The target is a DUF3303 domain-containing protein.

Target sequence: MLFMIIERFRSGDAAPVYARFRSQGRLAPEGLKYISSWVSEDMSHCYQLMEADKTELLDEWMSNWKDLVDFEVVPVVTSAEASARAGKEEEKQCPQGSATE

Starting minibinder sequence: MNFNGASAAENMEYLGYFANIILAMSIKSLRAEYRELTREEREAEKDGSKEARANIAFIRELKRLIRAALARKLSQ

In silico complex, binder last:
Amino acid sequence: MLFMIIERFRSGDAAPVYARFRSQGRLAPEGLKYISSWVSEDMSHCYQLMEADKTELLDEWMSNWKDLVDFEVVPVVTSAEASARAGKEEEKQCPQGSATE
Amino acid sequence: MNFNGASAAENMEYLGYFANIILAMSIKSLRAEYRELTREEREAEKDGSKEARANIAFIRELKRLIRAALARKLSQ
């Protein structure tokens, strides 16, 4: 499952996040995969794309950081996955009984 | 040197994230961190182990990112 994690630095300065990262690492459980990240143009937010099989992995990771960072978690899918889901919904609305004629 | 047991190779994978965090740090914080990293680099040089040498490479990448961020912020 893919998640876009939207992060805002509580103090307005990322130094506390940097310091903890340097001394303790990401503090992420096994199975939570970092894919990529971006910082907003005004540098007020960080956006991380992450992958996990269970949402509890995100909760564990965020619990180590919630004193420094405000989080918003947005479940996402690729465009290919969204298209596949639309195709499945269309197929369900066209019952199999008329397929041969 | 203590990056909480993460290998230098693992830390190098997160350089993009470090770069984003560094850009969001204040000039005061960047200068303070640069001094700290310089101290840590010198301590790792005394160690001489394979792990210490790999950590030196990572420290030097962080210092490069900090210099670039400072140059950008101070030129504005």

All structures and effects on binding described here are computed predictions that have not been tested experimentally.

## Design 1: Asn4, Glu13 and Ile21

The starting binder, our first working design, receives p.Asn4Gln, p.Glu13Leu and p.Ile21Thr. Its loop residue Asn4 rests against target Gln24, while in helix 1, Glu13 grazes target Tyr34 and Ile21 lies against target Tyr18 and Phe21.

In the model, these substitutions seem to strongly disfavor complex formation and are dropped. No reliable binding arrangement emerges. Putting polar threonine against aromatic rings is a plausible cause, though its effect is not isolated.

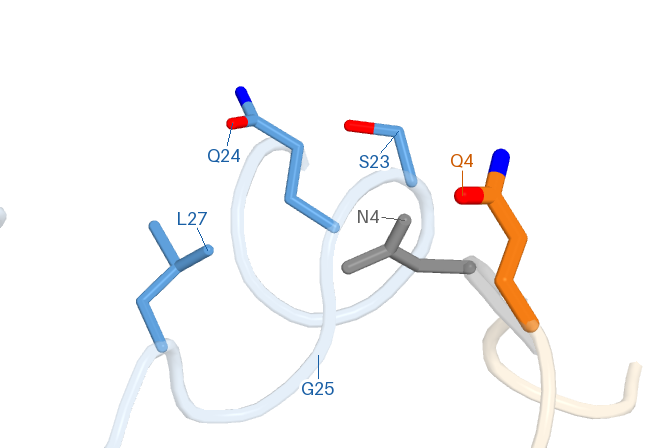
p.Asn4Gln overlaid on the earlier pose near target Ser23, Gln24 and Gly25, with the old side chain gray, the new one orange and target residues blue. Only one of the repeated predictions is pictured each time, with dashes for its possible hydrogen bonds; the text goes by what most predictions agree on, which may be fewer bonds.

## Design 2: Ile21 and Ser26

This design pairs p.Ile21Trp, at the position facing target Tyr18 and Phe21, with p.Ser26Lys. Binder Ser26, in the loop after helix 1, hydrogen-bonds to target Asp13 through both backbone and side chain.

The binder is predicted to fall far short of the working design, which stays. It cannot be placed with confidence. Tryptophan may be too bulky, and lysine, despite its complementary charge, may be too long to reproduce serine's bonding.

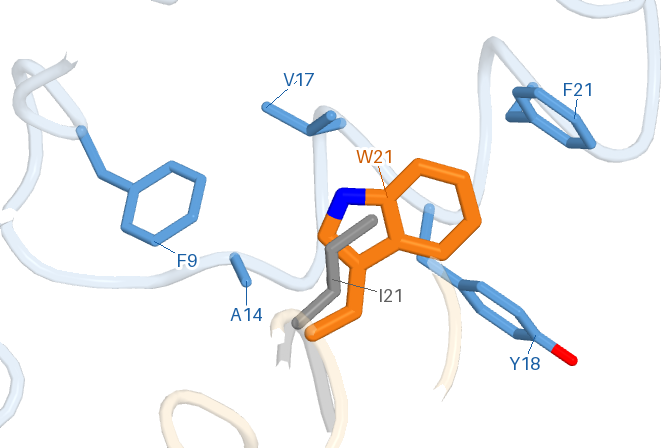
p.Ile21Trp among target Phe9, Val17, Tyr18 and Phe21.

## Design 3: Phe3, Met25 and Leu62

The substitutions are p.Phe3Tyr, p.Met25Gly and p.Leu62Arg. In the binder's loops, Phe3 touches target Arg22 and Met25 covers target Ala14, Ala15 and Tyr18. Leu62, in binder helix 3, just reaches target Tyr18.

Edited this way, the binder is expected to bind much less strongly and is set aside. Binder Tyr3 has no stable contact, Gly25 and Arg62 only brush the target, and Ala24 loses its backbone hydrogen bond to target Ala14. Glycine probably removes useful packing and loosens the loop.

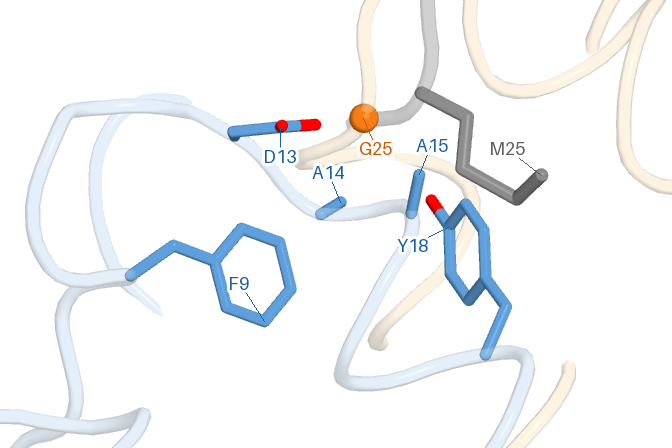
p.Met25Gly beside target Ala14, Ala15 and Tyr18.

## Design 4: Tyr14, Ala24 and Ser26

Here p.Tyr14Phe and p.Ala24Gly in helix 1 accompany p.Ser26Asn. Binder Tyr14 lies against target Phe21, Arg26 and Tyr34. Binder Ala24 touches target Phe9 and bonds to the backbone of target Ala14, while Ser26 holds target Asp13.

The modelled grip is far worse, and none is kept. There is no dependable pose to inspect, but glycine could fray the end of helix 1 and remove its contact with target Phe9.

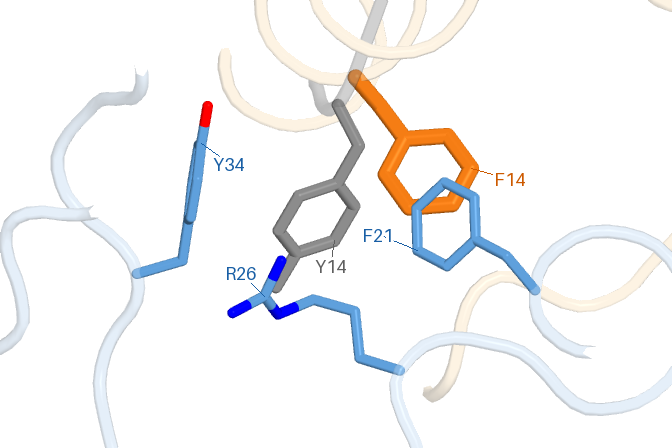
p.Tyr14Phe with target Phe21, Arg26 and Tyr34.

## Design 5: Asn20, Met25 and Glu61

This design combines p.Asn20Asp, p.Met25Phe and p.Glu61Lys. Asn20, in binder helix 1, hydrogen-bonds to target Ser37 and touches target Trp38 and Val39. Binder Met25 covers target Ala14, Ala15 and Tyr18, and Glu61 in helix 3 has no lasting contact.

Predicted affinity stays about level, so the working design is unchanged. Binder Asp20 bonds to target Ser37 and the Trp38 backbone, and binder Phe25 covers the same patch as methionine. Both appear to preserve the local chemistry.

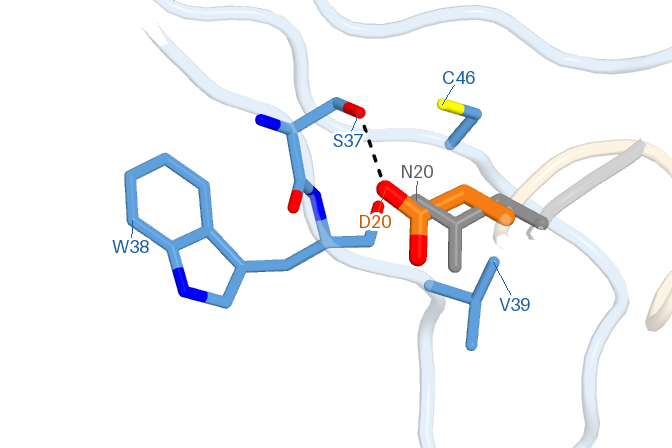
p.Asn20Asp against target Ser37, Trp38 and Val39.

## Design 6: Asn20 and Leu23

Helix 1 receives p.Asn20Leu and p.Leu23Ile. Binder Asn20 bonds to the side chain and backbone of target Ser37, and Leu23 sits on target Val39 and Met43.

Relative to the working design, the pair is predicted to disfavor complex formation and is not retained. Binder Ile23 keeps the same partners, whereas Leu20 touches target Ser37, Cys46 and Gln48 without hydrogen bonding. Losing the polar link to this target strand is the likelier cost.

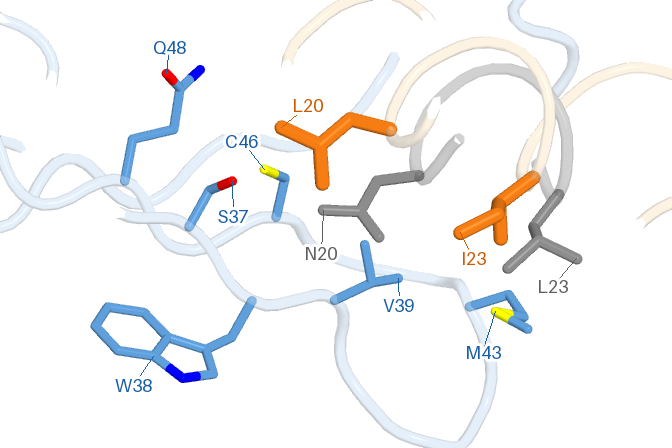
p.Asn20Leu and p.Leu23Ile near target Ser37, Val39 and Met43.

## Design 7: Tyr17, Met25 and Glu36

The substitutions are p.Tyr17Thr, p.Met25Trp and p.Glu36Asp. Tyr17, in binder helix 1, hydrogen-bonds to target Glu7 and Gln48 and nestles against target Phe21, Tyr34 and Cys46. Binder Met25 covers the patch around target Ala15, and Glu36 in helix 2 grazes target Arg22.

Assessed computationally, the binder greatly underperforms the working design and is discarded. Its placement is uncertain. Threonine probably cannot match tyrosine's reach, and tryptophan may crowd the loop.

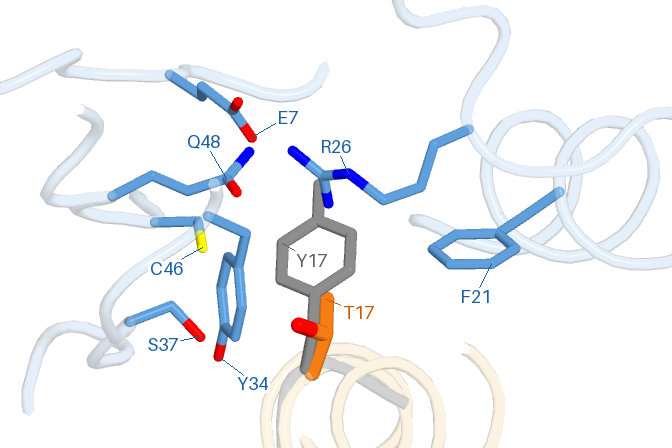
p.Tyr17Thr overlaid on the earlier pose, with target Glu7, Phe21, Tyr34 and Gln48.

## Design 8: Glu33 and Glu40

In helix 2, p.Glu33Asp and p.Glu40Asn shorten side chains that form salt bridges with target Arg22. Binder Glu33 also touches and hydrogen-bonds to target Tyr18.

With these substitutions, the binder is expected to bind less strongly, so both glutamates stay. Binder Asp33 keeps its interactions, but neutral Asn40 hardly reaches target Arg22, suggesting that the lost charge pairing matters. Binder Ser26 also loses its side-chain bond to target Asp13.

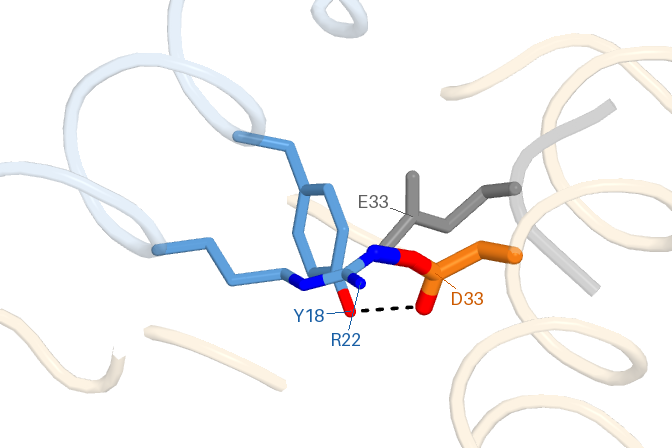
p.Glu33Asp facing target Tyr18 and Arg22.

## Design 9: Tyr14, Ile21 and Leu37

This design carries p.Tyr14Phe, p.Ile21Val and p.Leu37Lys. Binder Tyr14 meets target Phe21, Arg26 and Tyr34, Ile21 meets target Tyr18 and Phe21, and Leu37 in helix 2 skims target Tyr18.

In the model this binder grips the target worse, and it is dropped. Binder Phe14 keeps its partners, while Val21 trades target Phe21 for Val17. Binder Lys37 brings positive charge near target Arg22, whose salt bridge to binder Glu40 disappears. Repulsion and altered packing may both contribute.

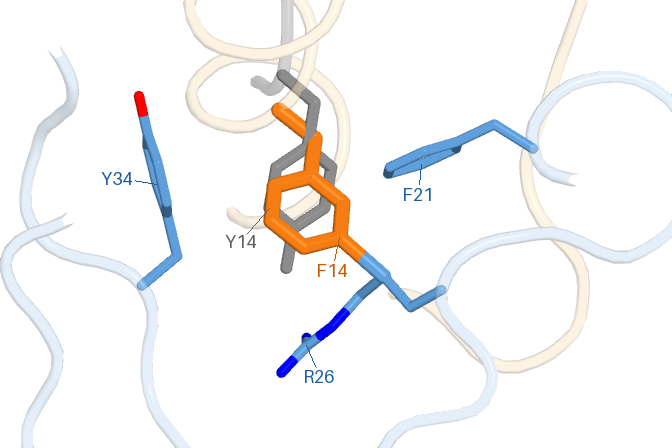
p.Tyr14Phe beside target Phe21, Arg26 and Tyr34.

## Design 10: Gly16

The single substitution p.Gly16Asp adds a side chain in helix 1, where glycine makes only glancing contact with target Ser37.

Predicted affinity rises, and this becomes the working design. Binder Asp16 leans on and hydrogen-bonds to target Tyr34, and binder Phe18 gains contact with target Arg22. The new bond probably helps, and replacing flexible glycine may also steady the helix.

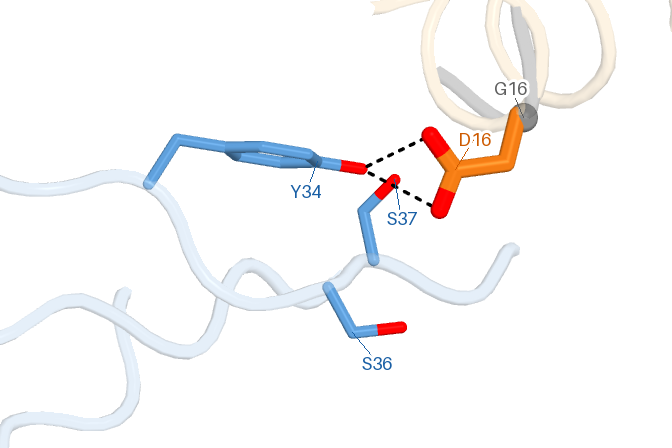
p.Gly16Asp near target Tyr34, Ser36 and Ser37.

## Design 11: Asn20, Ala24 and Leu62

The substitutions are p.Asn20Phe, p.Ala24Met and p.Leu62Tyr. Binder Asn20 bonds to target Ser37, Ala24 meets target Phe9 and Ala14, and Leu62 now rests on target Arg22.

The combination is predicted to strongly disfavor complex formation and is not kept. Binder Phe20 touches target Phe9, Val39 and Cys46 without bonding to Ser37. Binder Met24 adds target Met43, Tyr62 disengages, and Asp16 loses its bond to target Tyr34. A bulky ring at position 20 may disrupt the helix's polar contacts.

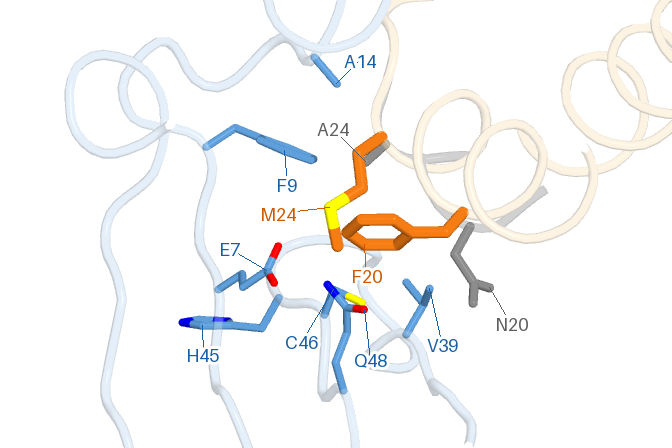
p.Ala24Met and p.Asn20Phe among target Phe9, Ala14, Val39 and Cys46.

## Design 12: Tyr14

On its own, p.Tyr14Glu replaces the binder ring lying against target Phe21, Arg26 and Tyr34.

The binder is computed to perform much like the working design, which stays. Binder Glu14 makes no persistent target contact, so the tyrosine's packing seems to contribute little overall.

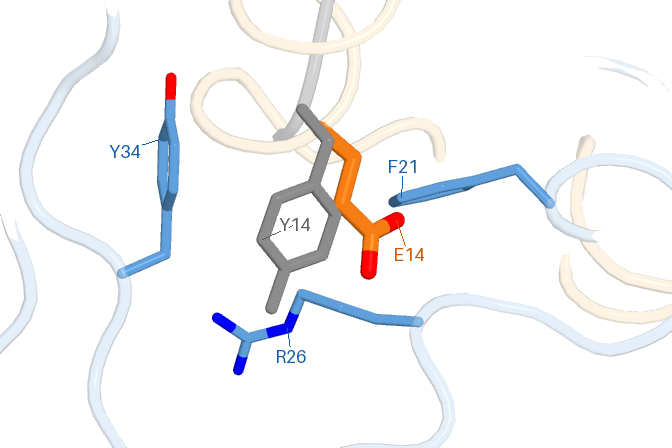
p.Tyr14Glu with target Phe21, Arg26 and Tyr34.

## Design 13: Ala24 and Ser26

This design pairs p.Ala24Ser with p.Ser26Asn. Binder Ala24 meets target Phe9 and the Ala14 backbone, and binder Ser26 bonds to target Asp13.

So edited, the binder is predicted to bind less strongly, and neither is retained. Both new residues preserve those interactions, and binder Ser24 adds a bond to the backbone of target Met43. The contacts do not explain the decline, although burying a hydroxyl beside target Phe9 could be costly.

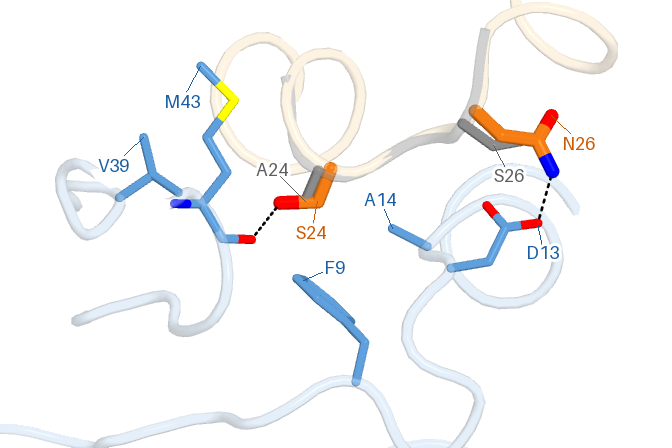
p.Ala24Ser and p.Ser26Asn near target Phe9, Asp13, Ala14 and Met43.

## Design 14: Glu10 and Tyr14

Helix 1 receives p.Glu10Ala and p.Tyr14Asp. Binder Glu10 has no regular partner, while Tyr14 touches target Phe21, Arg26 and Tyr34.

The modelled grip is about the same, leaving the working design in place. Binder Asp14 still touches target Phe21 and forms a salt bridge with target Arg26, while binder Ala10 stays unengaged. Position 14 again appears tolerant.

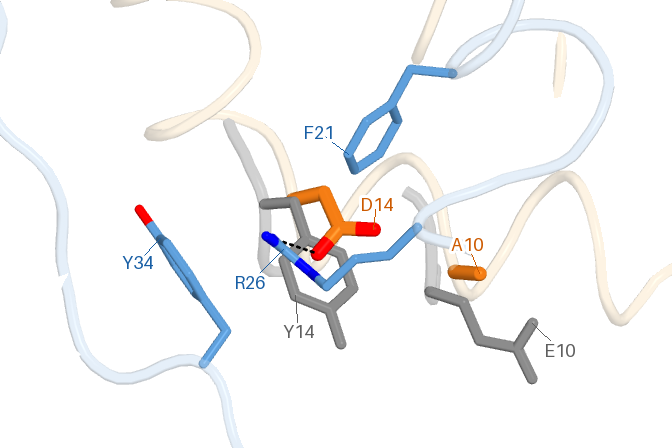
p.Tyr14Asp and p.Glu10Ala, with target Phe21, Arg26 and Tyr34.

## Design 15: Ile21, Leu23 and Met25

The substitutions p.Ile21Met, p.Leu23Trp and p.Met25Leu exchange hydrophobic side chains. Binder Ile21 currently touches target Val17 and Tyr18, Leu23 touches target Val39 and Met43, and Met25 touches target Ala14, Ala15 and Tyr18.

Predicted affinity falls sharply, and the variant is dropped. Binder Met21 adds target Phe9 and Cys46, but Trp23 loses target Val39 and Leu25 loses target Ala14. Binder Tyr17 no longer bonds to target Glu7. Together, the new shapes may unsettle helix 1.

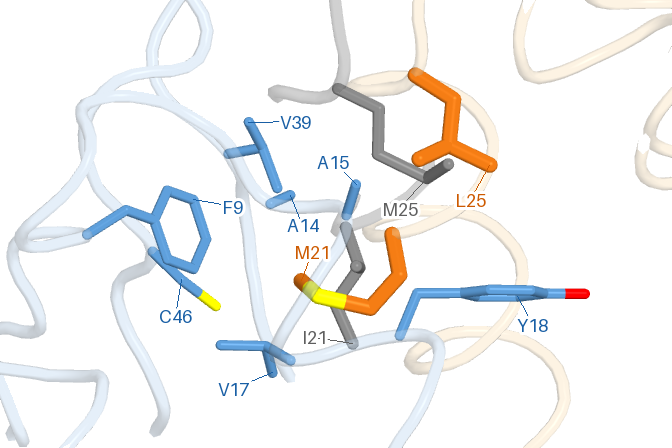
p.Ile21Met and p.Met25Leu among target Phe9, Ala15, Val17 and Tyr18.

## Design 16: Asn11 and Ala24

Here p.Asn11Leu accompanies p.Ala24Met. Asn11, in binder helix 1, has no stable target contact, and Ala24 meets target Phe9 and Ala14.

In the model the pair seems to favor complex formation, and both join the working design. Binder Met24 keeps alanine's interactions and extends to target Val39, Ser44, His45 and Cys46, while binder Leu11 stays unengaged. Filling that space is the likely benefit, though it is not isolated. This also suggests that design 11 suffers from the substitutions accompanying methionine there.

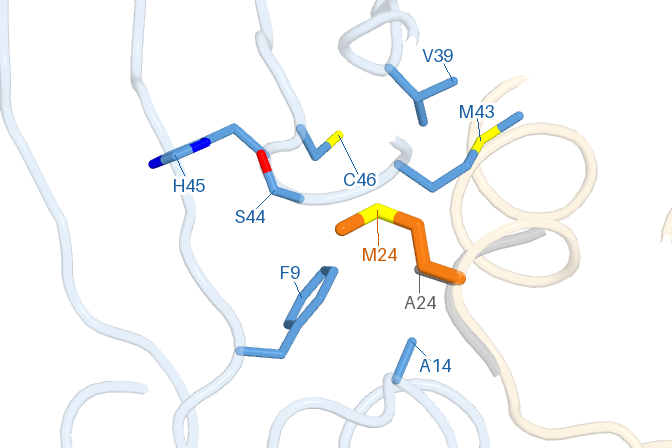
p.Ala24Met with target Phe9, Val39, Ser44, His45 and Cys46.

## Design 17: Ser7, Asn20 and Ile21

Helix 1 receives p.Ser7Arg, p.Asn20Asp and p.Ile21Leu. Binder Ser7 has no consistent partner, Asn20 bonds to target Ser37, and Ile21 now touches target Phe9 and Tyr18.

The binder is predicted to outperform the working design and replaces it. Binder Arg7 bonds to the backbone of target Gln24, Asp20 keeps a bond to target Ser37, and Leu21 adds target Ala14 and Val17. Binder Leu11 now reaches target Phe21 and Arg22. Since p.Asn20Asp also occurs in the roughly neutral design 5, arginine and leucine are the likelier contributors, though neither is tested alone.

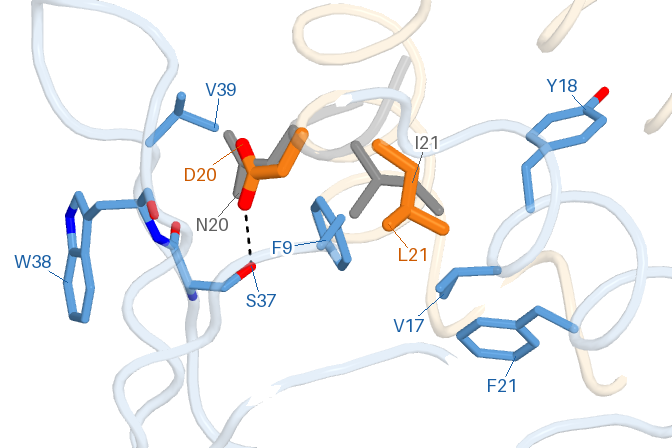
p.Ile21Leu and p.Asn20Asp near target Phe9, Val17, Tyr18 and Ser37.

## What the predictions favor

Design 17 is the best overall and is predicted to bind far better than the start. It carries p.Ser7Arg, p.Asn11Leu, p.Gly16Asp, p.Asn20Asp, p.Ile21Leu and p.Ala24Met.

Final sequence: MNFNGARAAELMEYLDYFADLILMMSIKSLRAEYRELTREEREAEKDGSKEARANIAFIRELKRLIRAALARKLSQ

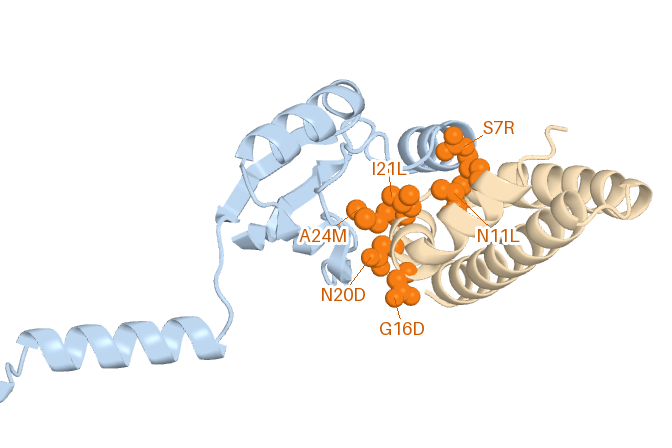
The final complex, with the target pale blue, the binder pale orange and side chains that differ from the start as orange spheres.

Binder helix 1 and the following loop carry most of the modelled interface. Toward the target's strands, the predictions favor hydrogen bonding: binder Asp16 to target Tyr34, Tyr17 to target Glu7, and Asp or Asn at 20 to target Ser37. Around target Phe9, Tyr18 and Val39, they favor fitted hydrophobic side chains, with Leu at binder position 21, Met at 24, and Met or Phe at 25. They also favor keeping binder Ser26 beside target Asp13, and Glu33 and Glu40 beside target Arg22. Binder Arg7 and Leu11 may usefully extend the interface, while position 14 tolerates acidic replacements.

The predictions argue against hydrophobic residues at binder position 20, small or very bulky ones at 21, shortening Tyr17, glycine at 24 or 25, and positive charge near target Arg22. These cautions are inferred from combined substitutions, and only p.Gly16Asp shows a predicted gain in isolation.